Designing a minibinder against the ribosomal silencing factor RsfS

A helical leucine, flanked by a lysine and a tryptophan, is the landmark of this site on the ribosomal silencing factor RsfS from Fructilactobacillus. The binder is a 76-residue helical minibinder. All structures here are predicted, and every outcome is computed from them rather than measured.

Target sequence: MDNQEILQIIVKAADERRAHDIEVLKIENLSVMGRYFVIMDASSERQVKAISNNIIDHLNENHVKIIHLEGKDNAKWILIDLGDVIVHVFTSETREFYNLEKLWADAIVEDISDWITED

Starting design: MTELQKIAKDFRENGSKGASLAVNHLFEMIVQAFVNGNDLVETYLEGFKADIEKAPESIKPRLREVYEKLKKAVAQ

Modelled complex:
């Protein structure tokens, strides 16, 4: 399964649980950590967990290997490591604090509008 | 090799064992923010320090040494 298919699974699963401001950054050639960051937030730790669990369920259903998963205990910042794709699910305050978009301001922002239900 | 490059090499090879995924990502974010001249270095150092305190007691001293080395290196 290629990275675009994996990104689509993640974004659709996150949108299904109404994650806020889902962004996909192409960080290939900018970082050793991966090729894509998927970044989103929610207003509470409970919602962060719910979004993350739905993403994990859809990844498992599609046989996408999860290399490492952390942060579920306090759920202020959940990291899902898929190798090329790294998913960050933050509480809104934690997202604002770390501001990964500013760190990676030179990254290409992928157009995900076709995967999001904005109606 | 710059001092930050030496710290990063040592951390990737030796110091990252047993550290959480968040700690490892924060380490790399500190390095990247410093290389970019980004004003987020101090924010990421704060996050790194806070997440060390969640680590197993057996590795906290090693991670605190990494923190102090990073803090010193980026202040220069």
């Amino acid at each position: 399964m290629d990275n675009q298919e994996i990104l689509q699974i993640i974004v659709k699963a996150a949108d299904e649980r109404r994650a806020h401001d889902i962004e996909v950054l192409k960080i290939e050639n900018l970082s050793v950590m991966g090729r894509y960051f998927v970044i989103m937030d929610a207003s509470s730790e409970r919602q962060v967990k719910a979004i993350s669990n739905n993403i994990i369920d859809h990844l498992n259903e599609n046989h996408v290997k999860i290399i490492h998963l952390e942060g579920k205990d306090n759920a202020k910042w959940i990291l899902i490591d898929l190798g090329d794709v790294i998913v960050h699910v933050f509480t809104s305050e934690t997202r604002e604090f770390y501001n990964l978009e500013k760190l990676w301001a030179d990254a290409i922002v992928e157009d995900i509008s076709d995967w999001i239900t904005e109606d | 090799m710059t001092e930050l490059q030496k710290i990063a090499k040592d951390f990737r090879e030796n110091g990252s064992k047993g550290a959480s995924l968040a700690v490892n990502h924060l380490f790399e974010m500190i390095v990247q923010a410093f290389v970019n001249g980004n004003d987020l270095v101090e924010t990421y150092l704060e996050g790194f320090k806070a997440d060390i305190e969640k680590a197993p007691e057996s590795i906290k001293p090693r991670l605190r040494e990494v923190y102090e080395k990073l803090k010193k290196a980026v202040a220069q």

The binder's second helix supplies most of the starting interface, running from Leu21 and Ala22 beside target Glu70 to Met29 and Gln32 against the landmark, target Leu103. Binder Leu40, in the following loop, and Tyr44, in the third helix, also meet that leucine. Each variant is made from the running best, initially the starting design, and compared with it.

1. What does Arg12Phe do in the binder's first helix? Predicted affinity stays about the same. The arginine has no steady partner, whereas the phenylalanine rests against target Met33, and binder Glu28 gains hydrogen bonds to target Ser31 and the backbone of Val32. These added contacts bring no clear benefit, and the edit is not kept.

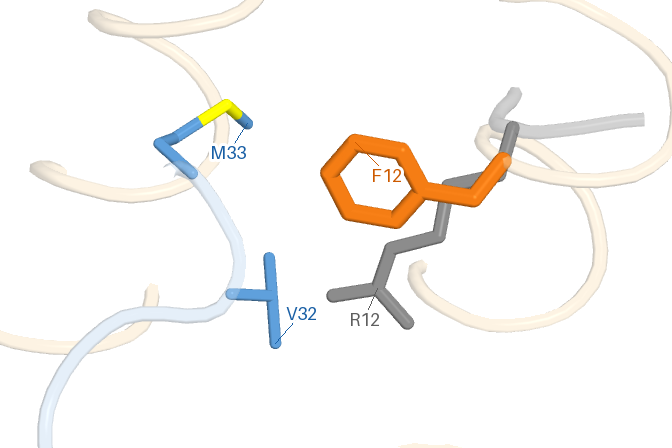
Arg12Phe near target Val32 and Met33, with the old side chain gray, the new one orange and target residues blue. Only one of the repeated predictions is pictured each time, with dashes for its possible hydrogen bonds; the text counts only contacts that most of the models share.

2. How do Ala33Trp in the second helix and Leu40His in the loop fare together? Predicted affinity decreases sharply. Beforehand, Ala33 just grazes target Leu103, and Leu40 lies against target Lys102 and Leu103. The variant cannot be placed reliably, so its contacts are unknown. Crowding by tryptophan and loss of the leucine's nonpolar fit are both plausible causes, and both edits are dropped.

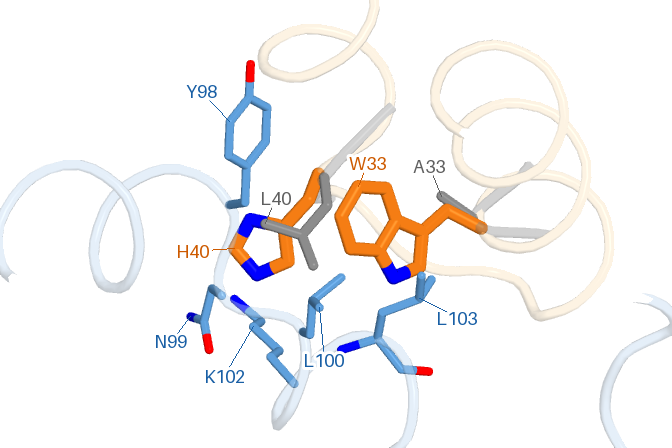
Leu40His and Ala33Trp, laid onto the earlier design's pose, with target Tyr98, Asn99, Leu100, Lys102 and Leu103.

3. What follows from Asn36Lys, at the end of the second helix? Predicted affinity increases, and this becomes the running best. The asparagine only brushes target Leu103. The lysine hydrogen-bonds to that residue's backbone, lies along target Trp104 and forms a salt bridge with target Asp106. Its length and positive charge probably let it reach partners that a short amide cannot.

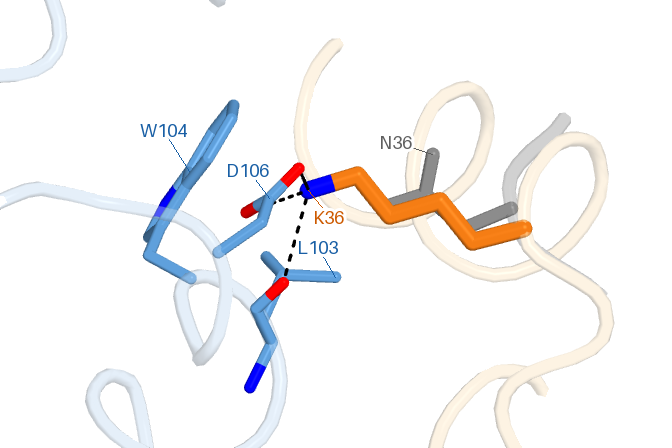
Asn36Lys with target Leu103, Trp104 and Asp106.

4. What happens with Gln32His in the second helix and Leu40Ser in the loop? The pair is expected to hurt badly and is discarded. His32 keeps the glutamine's contact with target Trp104 and hydrogen-bonds to the backbone of target Leu103, while binder Lys36 loses its bond there. Ser40 gives up the leucine's contacts with target Asn99, Lys102 and Leu103. Lost nonpolar packing is a likely cost, although the two effects cannot be separated.

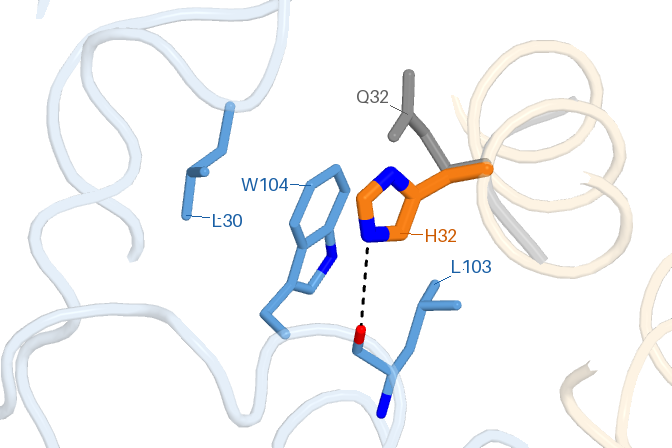
Gln32His with target Leu30, Leu103 and Trp104.

5. Where do two loop edits, Asn38Leu and Ala55Ser, leave the design? They are expected to help, and both carry forward. Binder position 38 trades a hydrogen bond to the backbone of target Lys102 for packing against Lys102 and Leu103, while position 55 has no lasting contact either way. Covering the target's leucine and the hydrocarbon stem of its lysine could explain the gain, but neither edit is tested alone.

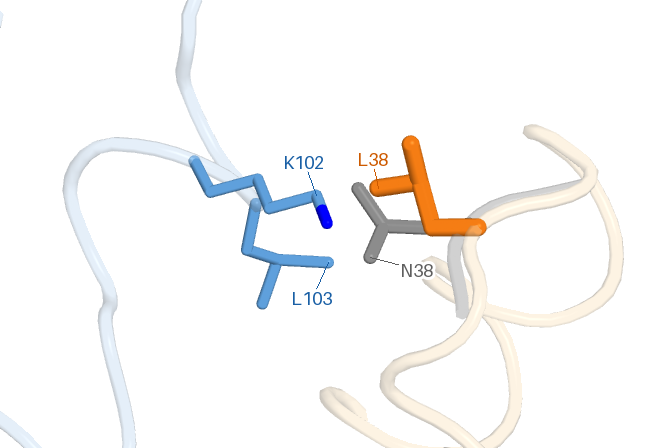
Asn38Leu with target Lys102 and Leu103.

6. What if Arg12Phe is paired with Asn24Ile in the second helix? Predicted affinity increases, giving a new running best. Arg12 and Asn24 only skim target Val32 and Met33, respectively. Now Phe12 meets both, Ile24 settles against Met33, and binder Glu28 again gains its hydrogen bonds to this target loop. Nonpolar side chains seem to suit the patch. Since Arg12Phe alone makes little difference in variant 1, the gain may need Ile24 or the combination.

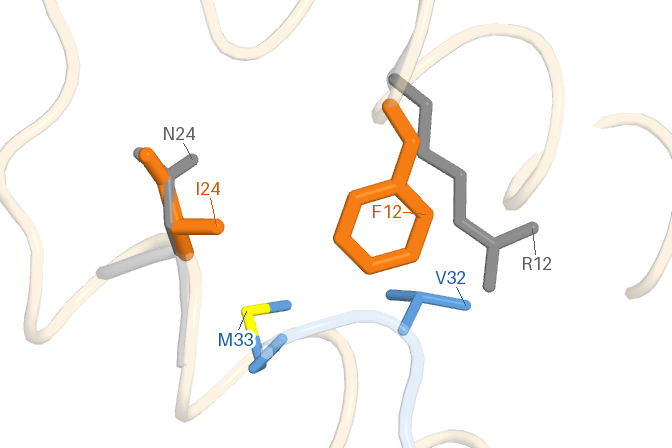
Arg12Phe and Asn24Ile with target Val32 and Met33.

7. What is the effect of Lys36Asn, which restores the starting residue? Predicted affinity decreases, so the lysine stays. Asparagine makes neither the salt bridge with target Asp106 nor the hydrogen bond to the backbone of target Leu103, and binder Leu38 loses touch with target Lys102. This agrees with variant 3 on the likely value of reach and charge here.

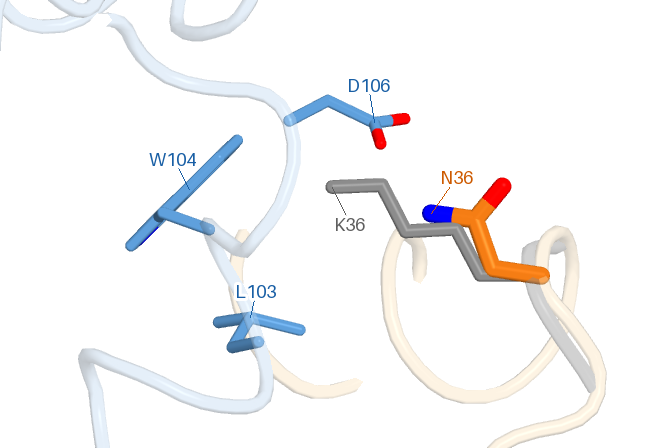
Lys36Asn with target Leu103, Trp104 and Asp106.

8. How does the design respond to Gln32Arg, one turn before binder Lys36? The edit is expected to hurt and is set aside. Glutamine hydrogen-bonds to the backbone of target Leu30 and sits against target Leu103 and Trp104. Arginine keeps the packing but swaps that bond for one to the Leu103 backbone, adding a salt bridge with target Asp106. Lys36 loses its own bond to Leu103, suggesting that the two positive side chains compete for the same partners.

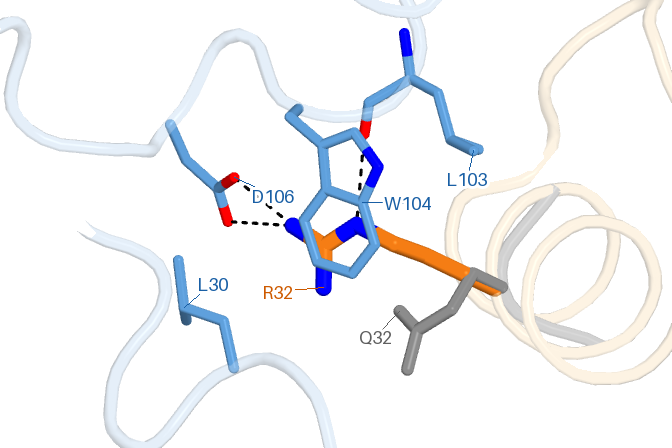
Gln32Arg with target Leu30, Leu103, Trp104 and Asp106.

9. What comes of Ala22Asp, near the start of the second helix? Predicted affinity decreases, and alanine is retained. The alanine touches target Trp77, and its backbone hydrogen-bonds to target Glu70. Aspartate loses both contacts and puts a negative charge near Glu70, while binder Leu21 also loses its backbone bond to that glutamate. Repulsion between the carboxylates is the likely cause.

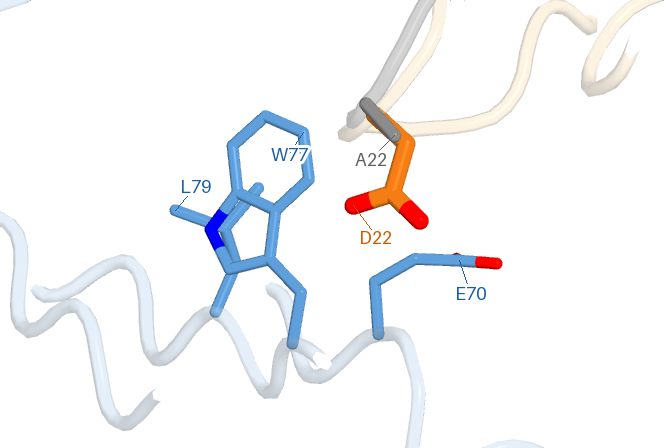
Ala22Asp with target Glu70, Trp77 and Leu79.

10. What do Leu21His and Gln32Trp do, toward opposite ends of the second helix? They bring a large decrease in predicted affinity, and neither is kept. His21 stays against target His68 and Leu79 and gains a hydrogen bond to target Asp81, but lacks the leucine's packing with target Glu70. Trp32 touches only target Trp104, giving up the glutamine's contacts with target Leu30 and Leu103, and binder Glu28 parts from Trp104. A poorer fit at either end could be responsible.

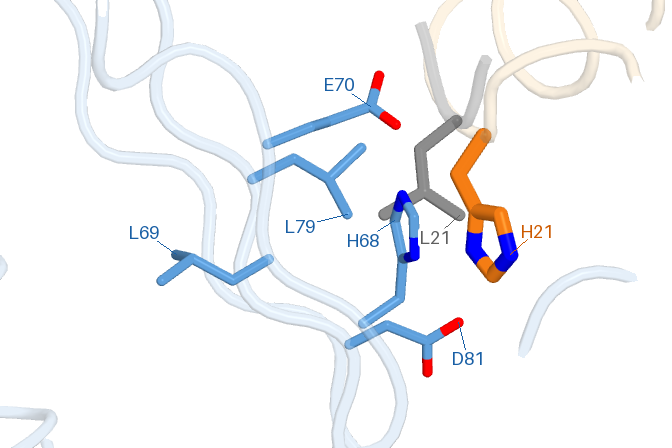
Leu21His with target His68, Leu69, Glu70, Leu79 and Asp81.

11. How do Phe12Ile in the first helix and Leu26Ile in the second compare with the running best? Together they are expected to hurt, so the running best stands. Ile12 loses the ring's contacts with target Val32 and Met33, while Ile26 meets target Trp77 and Tyr98 as the leucine does. Shorter reach at position 12 may matter, though a beta-branched residue at 26 could also fit less well.

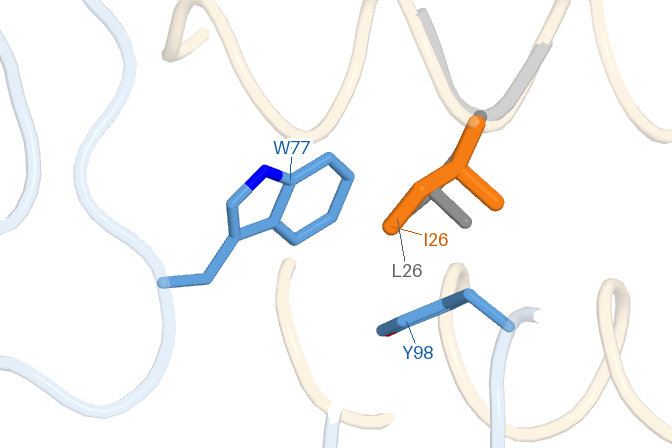
Leu26Ile with target Trp77 and Tyr98.

12. What results from Ala22Leu with Glu28Asp, both in the second helix? Predicted affinity decreases, and the pair is dropped. Leu22 keeps the alanine's contacts and adds packing with target Glu70 and Leu79. Asp28 still bonds to target Ser31 and touches Met33, but no longer reaches target Trp104 or the Val32 backbone. Binder Phe12 also loses its hold on that target loop. The shorter acid may cost more than the leucine adds, or the leucine's bulk may shift the helix.

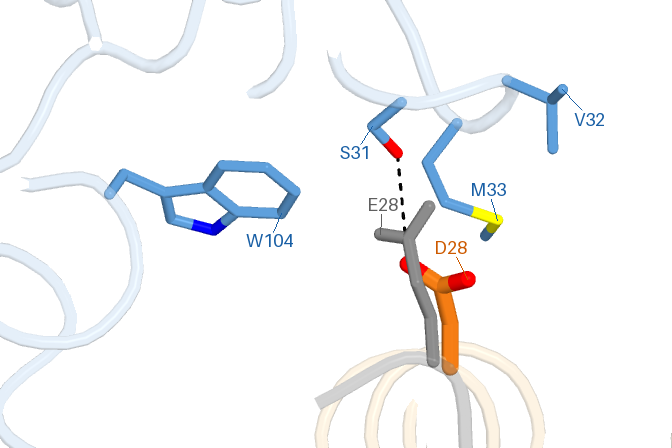
Glu28Asp with target Ser31, Val32, Met33 and Trp104.

13. What if Phe12Leu accompanies Gln32Arg? Predicted affinity decreases steeply, and neither edit carries forward. Arg32 again engages target Asp106 and the Leu103 backbone as binder Lys36 loses its hydrogen bond. Leu12 lacks the phenylalanine's contacts with target Val32 and Met33. The drop exceeds that of Gln32Arg alone, which suggests that the ring serves this design better than a smaller aliphatic side chain.

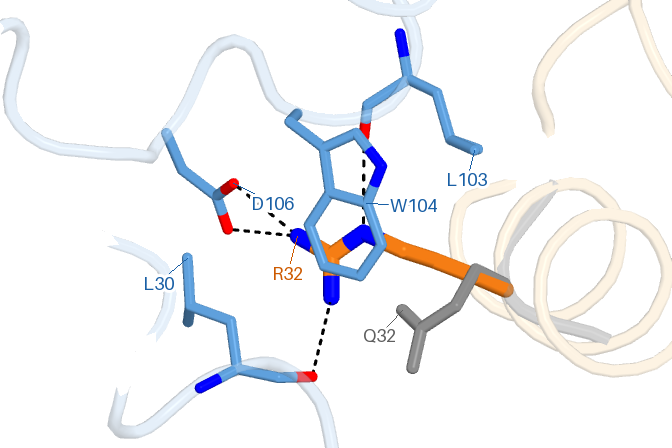
Gln32Arg with target Leu30, Leu103, Trp104 and Asp106.

14. What does Asp51Glu do in the third helix? It is expected to help and joins the running best. The edit lengthens the side chain by one carbon and preserves its charge. Neither residue touches the target consistently, so the contacts do not explain the result.

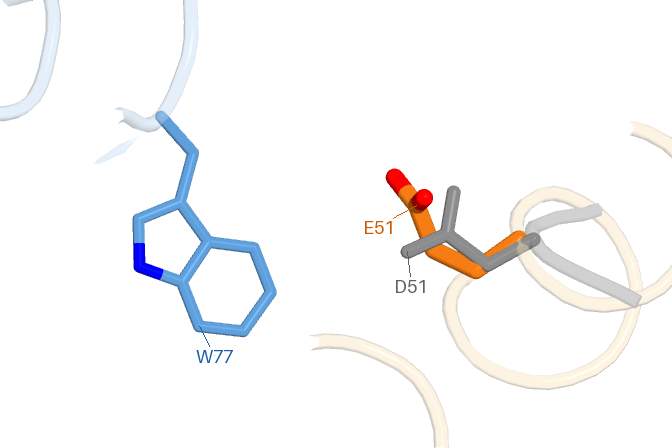
Asp51Glu with target Trp77.

15. How does Leu21Tyr fare against the target's strands? Predicted affinity decreases, so leucine remains. Tyrosine keeps the contacts with target His68, Leu79 and Asp81 and the backbone hydrogen bond to target Glu70, but loses the packing against Glu70. Histidine loses the same packing in variant 10, so a flat, polar ring may match this surface less well than leucine.

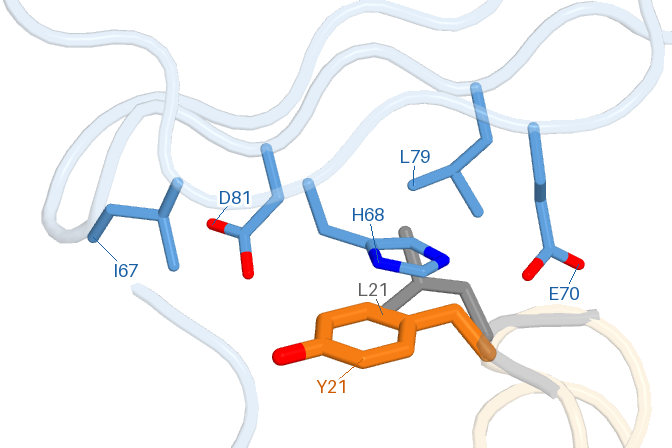
Leu21Tyr with target Ile67, His68, Glu70, Leu79 and Asp81.

16. What is the effect of Phe27Val and Val35Glu in the second helix? Predicted affinity increases, and both are kept. Neither position has a stable target contact before or after. Elsewhere, binder Phe12 loses contact with target Val32, and binder Gln32 loses its bond to target Leu30. The contacts do not account for the gain.

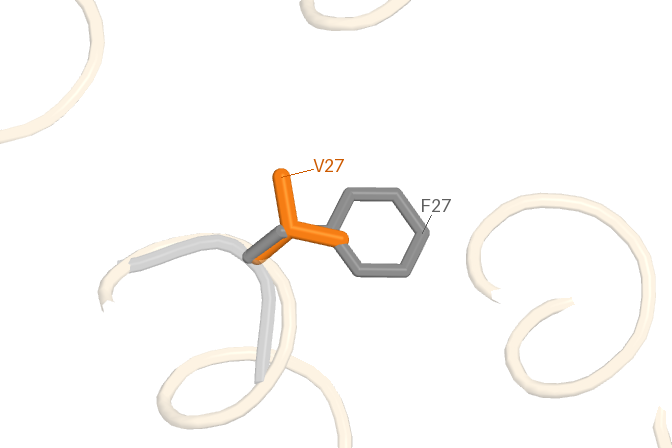
Phe27Val, with no target residue close enough to be drawn.

Variant 16 is the overall best, carrying Arg12Phe, Asn24Ile, Phe27Val, Val35Glu, Asn36Lys, Asn38Leu, Asp51Glu and Ala55Ser. Its predicted affinity is far above that of the start, and its interface is modelled with confidence.

Final design: MTELQKIAKDFFENGSKGASLAVIHLVEMIVQAFEKGLDLVETYLEGFKAEIEKSPESIKPRLREVYEKLKKAVAQ

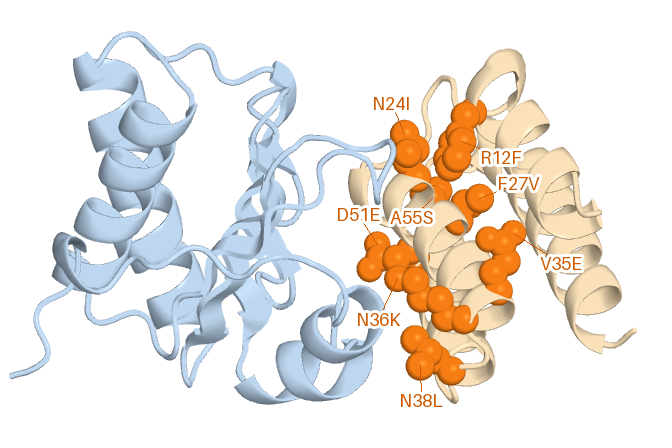
The whole final complex, with the target pale blue, the binder pale orange and side chains that differ from the start as orange spheres.

The predictions favor a binder that surrounds target Leu103 with largely nonpolar side chains, here Met29, Leu38, Leu40 and Tyr44. Beside them, the best-supported preference is lysine at binder position 36, reaching target Asp106 and the Leu103 backbone, with a neutral glutamine at 32. Against the target's strands, they favor leucine at 21 and a small, uncharged alanine at 22, with binder Leu26 spanning target Trp77 and Tyr98. Around target Met33, they favor binder Phe12 together with Ile24, alongside His25 and a glutamate at 28 long enough to reach the loop's backbone.

The predictions argue against a negative charge at binder position 22 near target Glu70, an arginine at 32 that shares the partners of Lys36, and tyrosine at 21. Less certainly, because the edits come in pairs, they disfavor polar residues at 40, rings at 32 or 33, smaller aliphatic residues at 12 and a shortened acid at 28.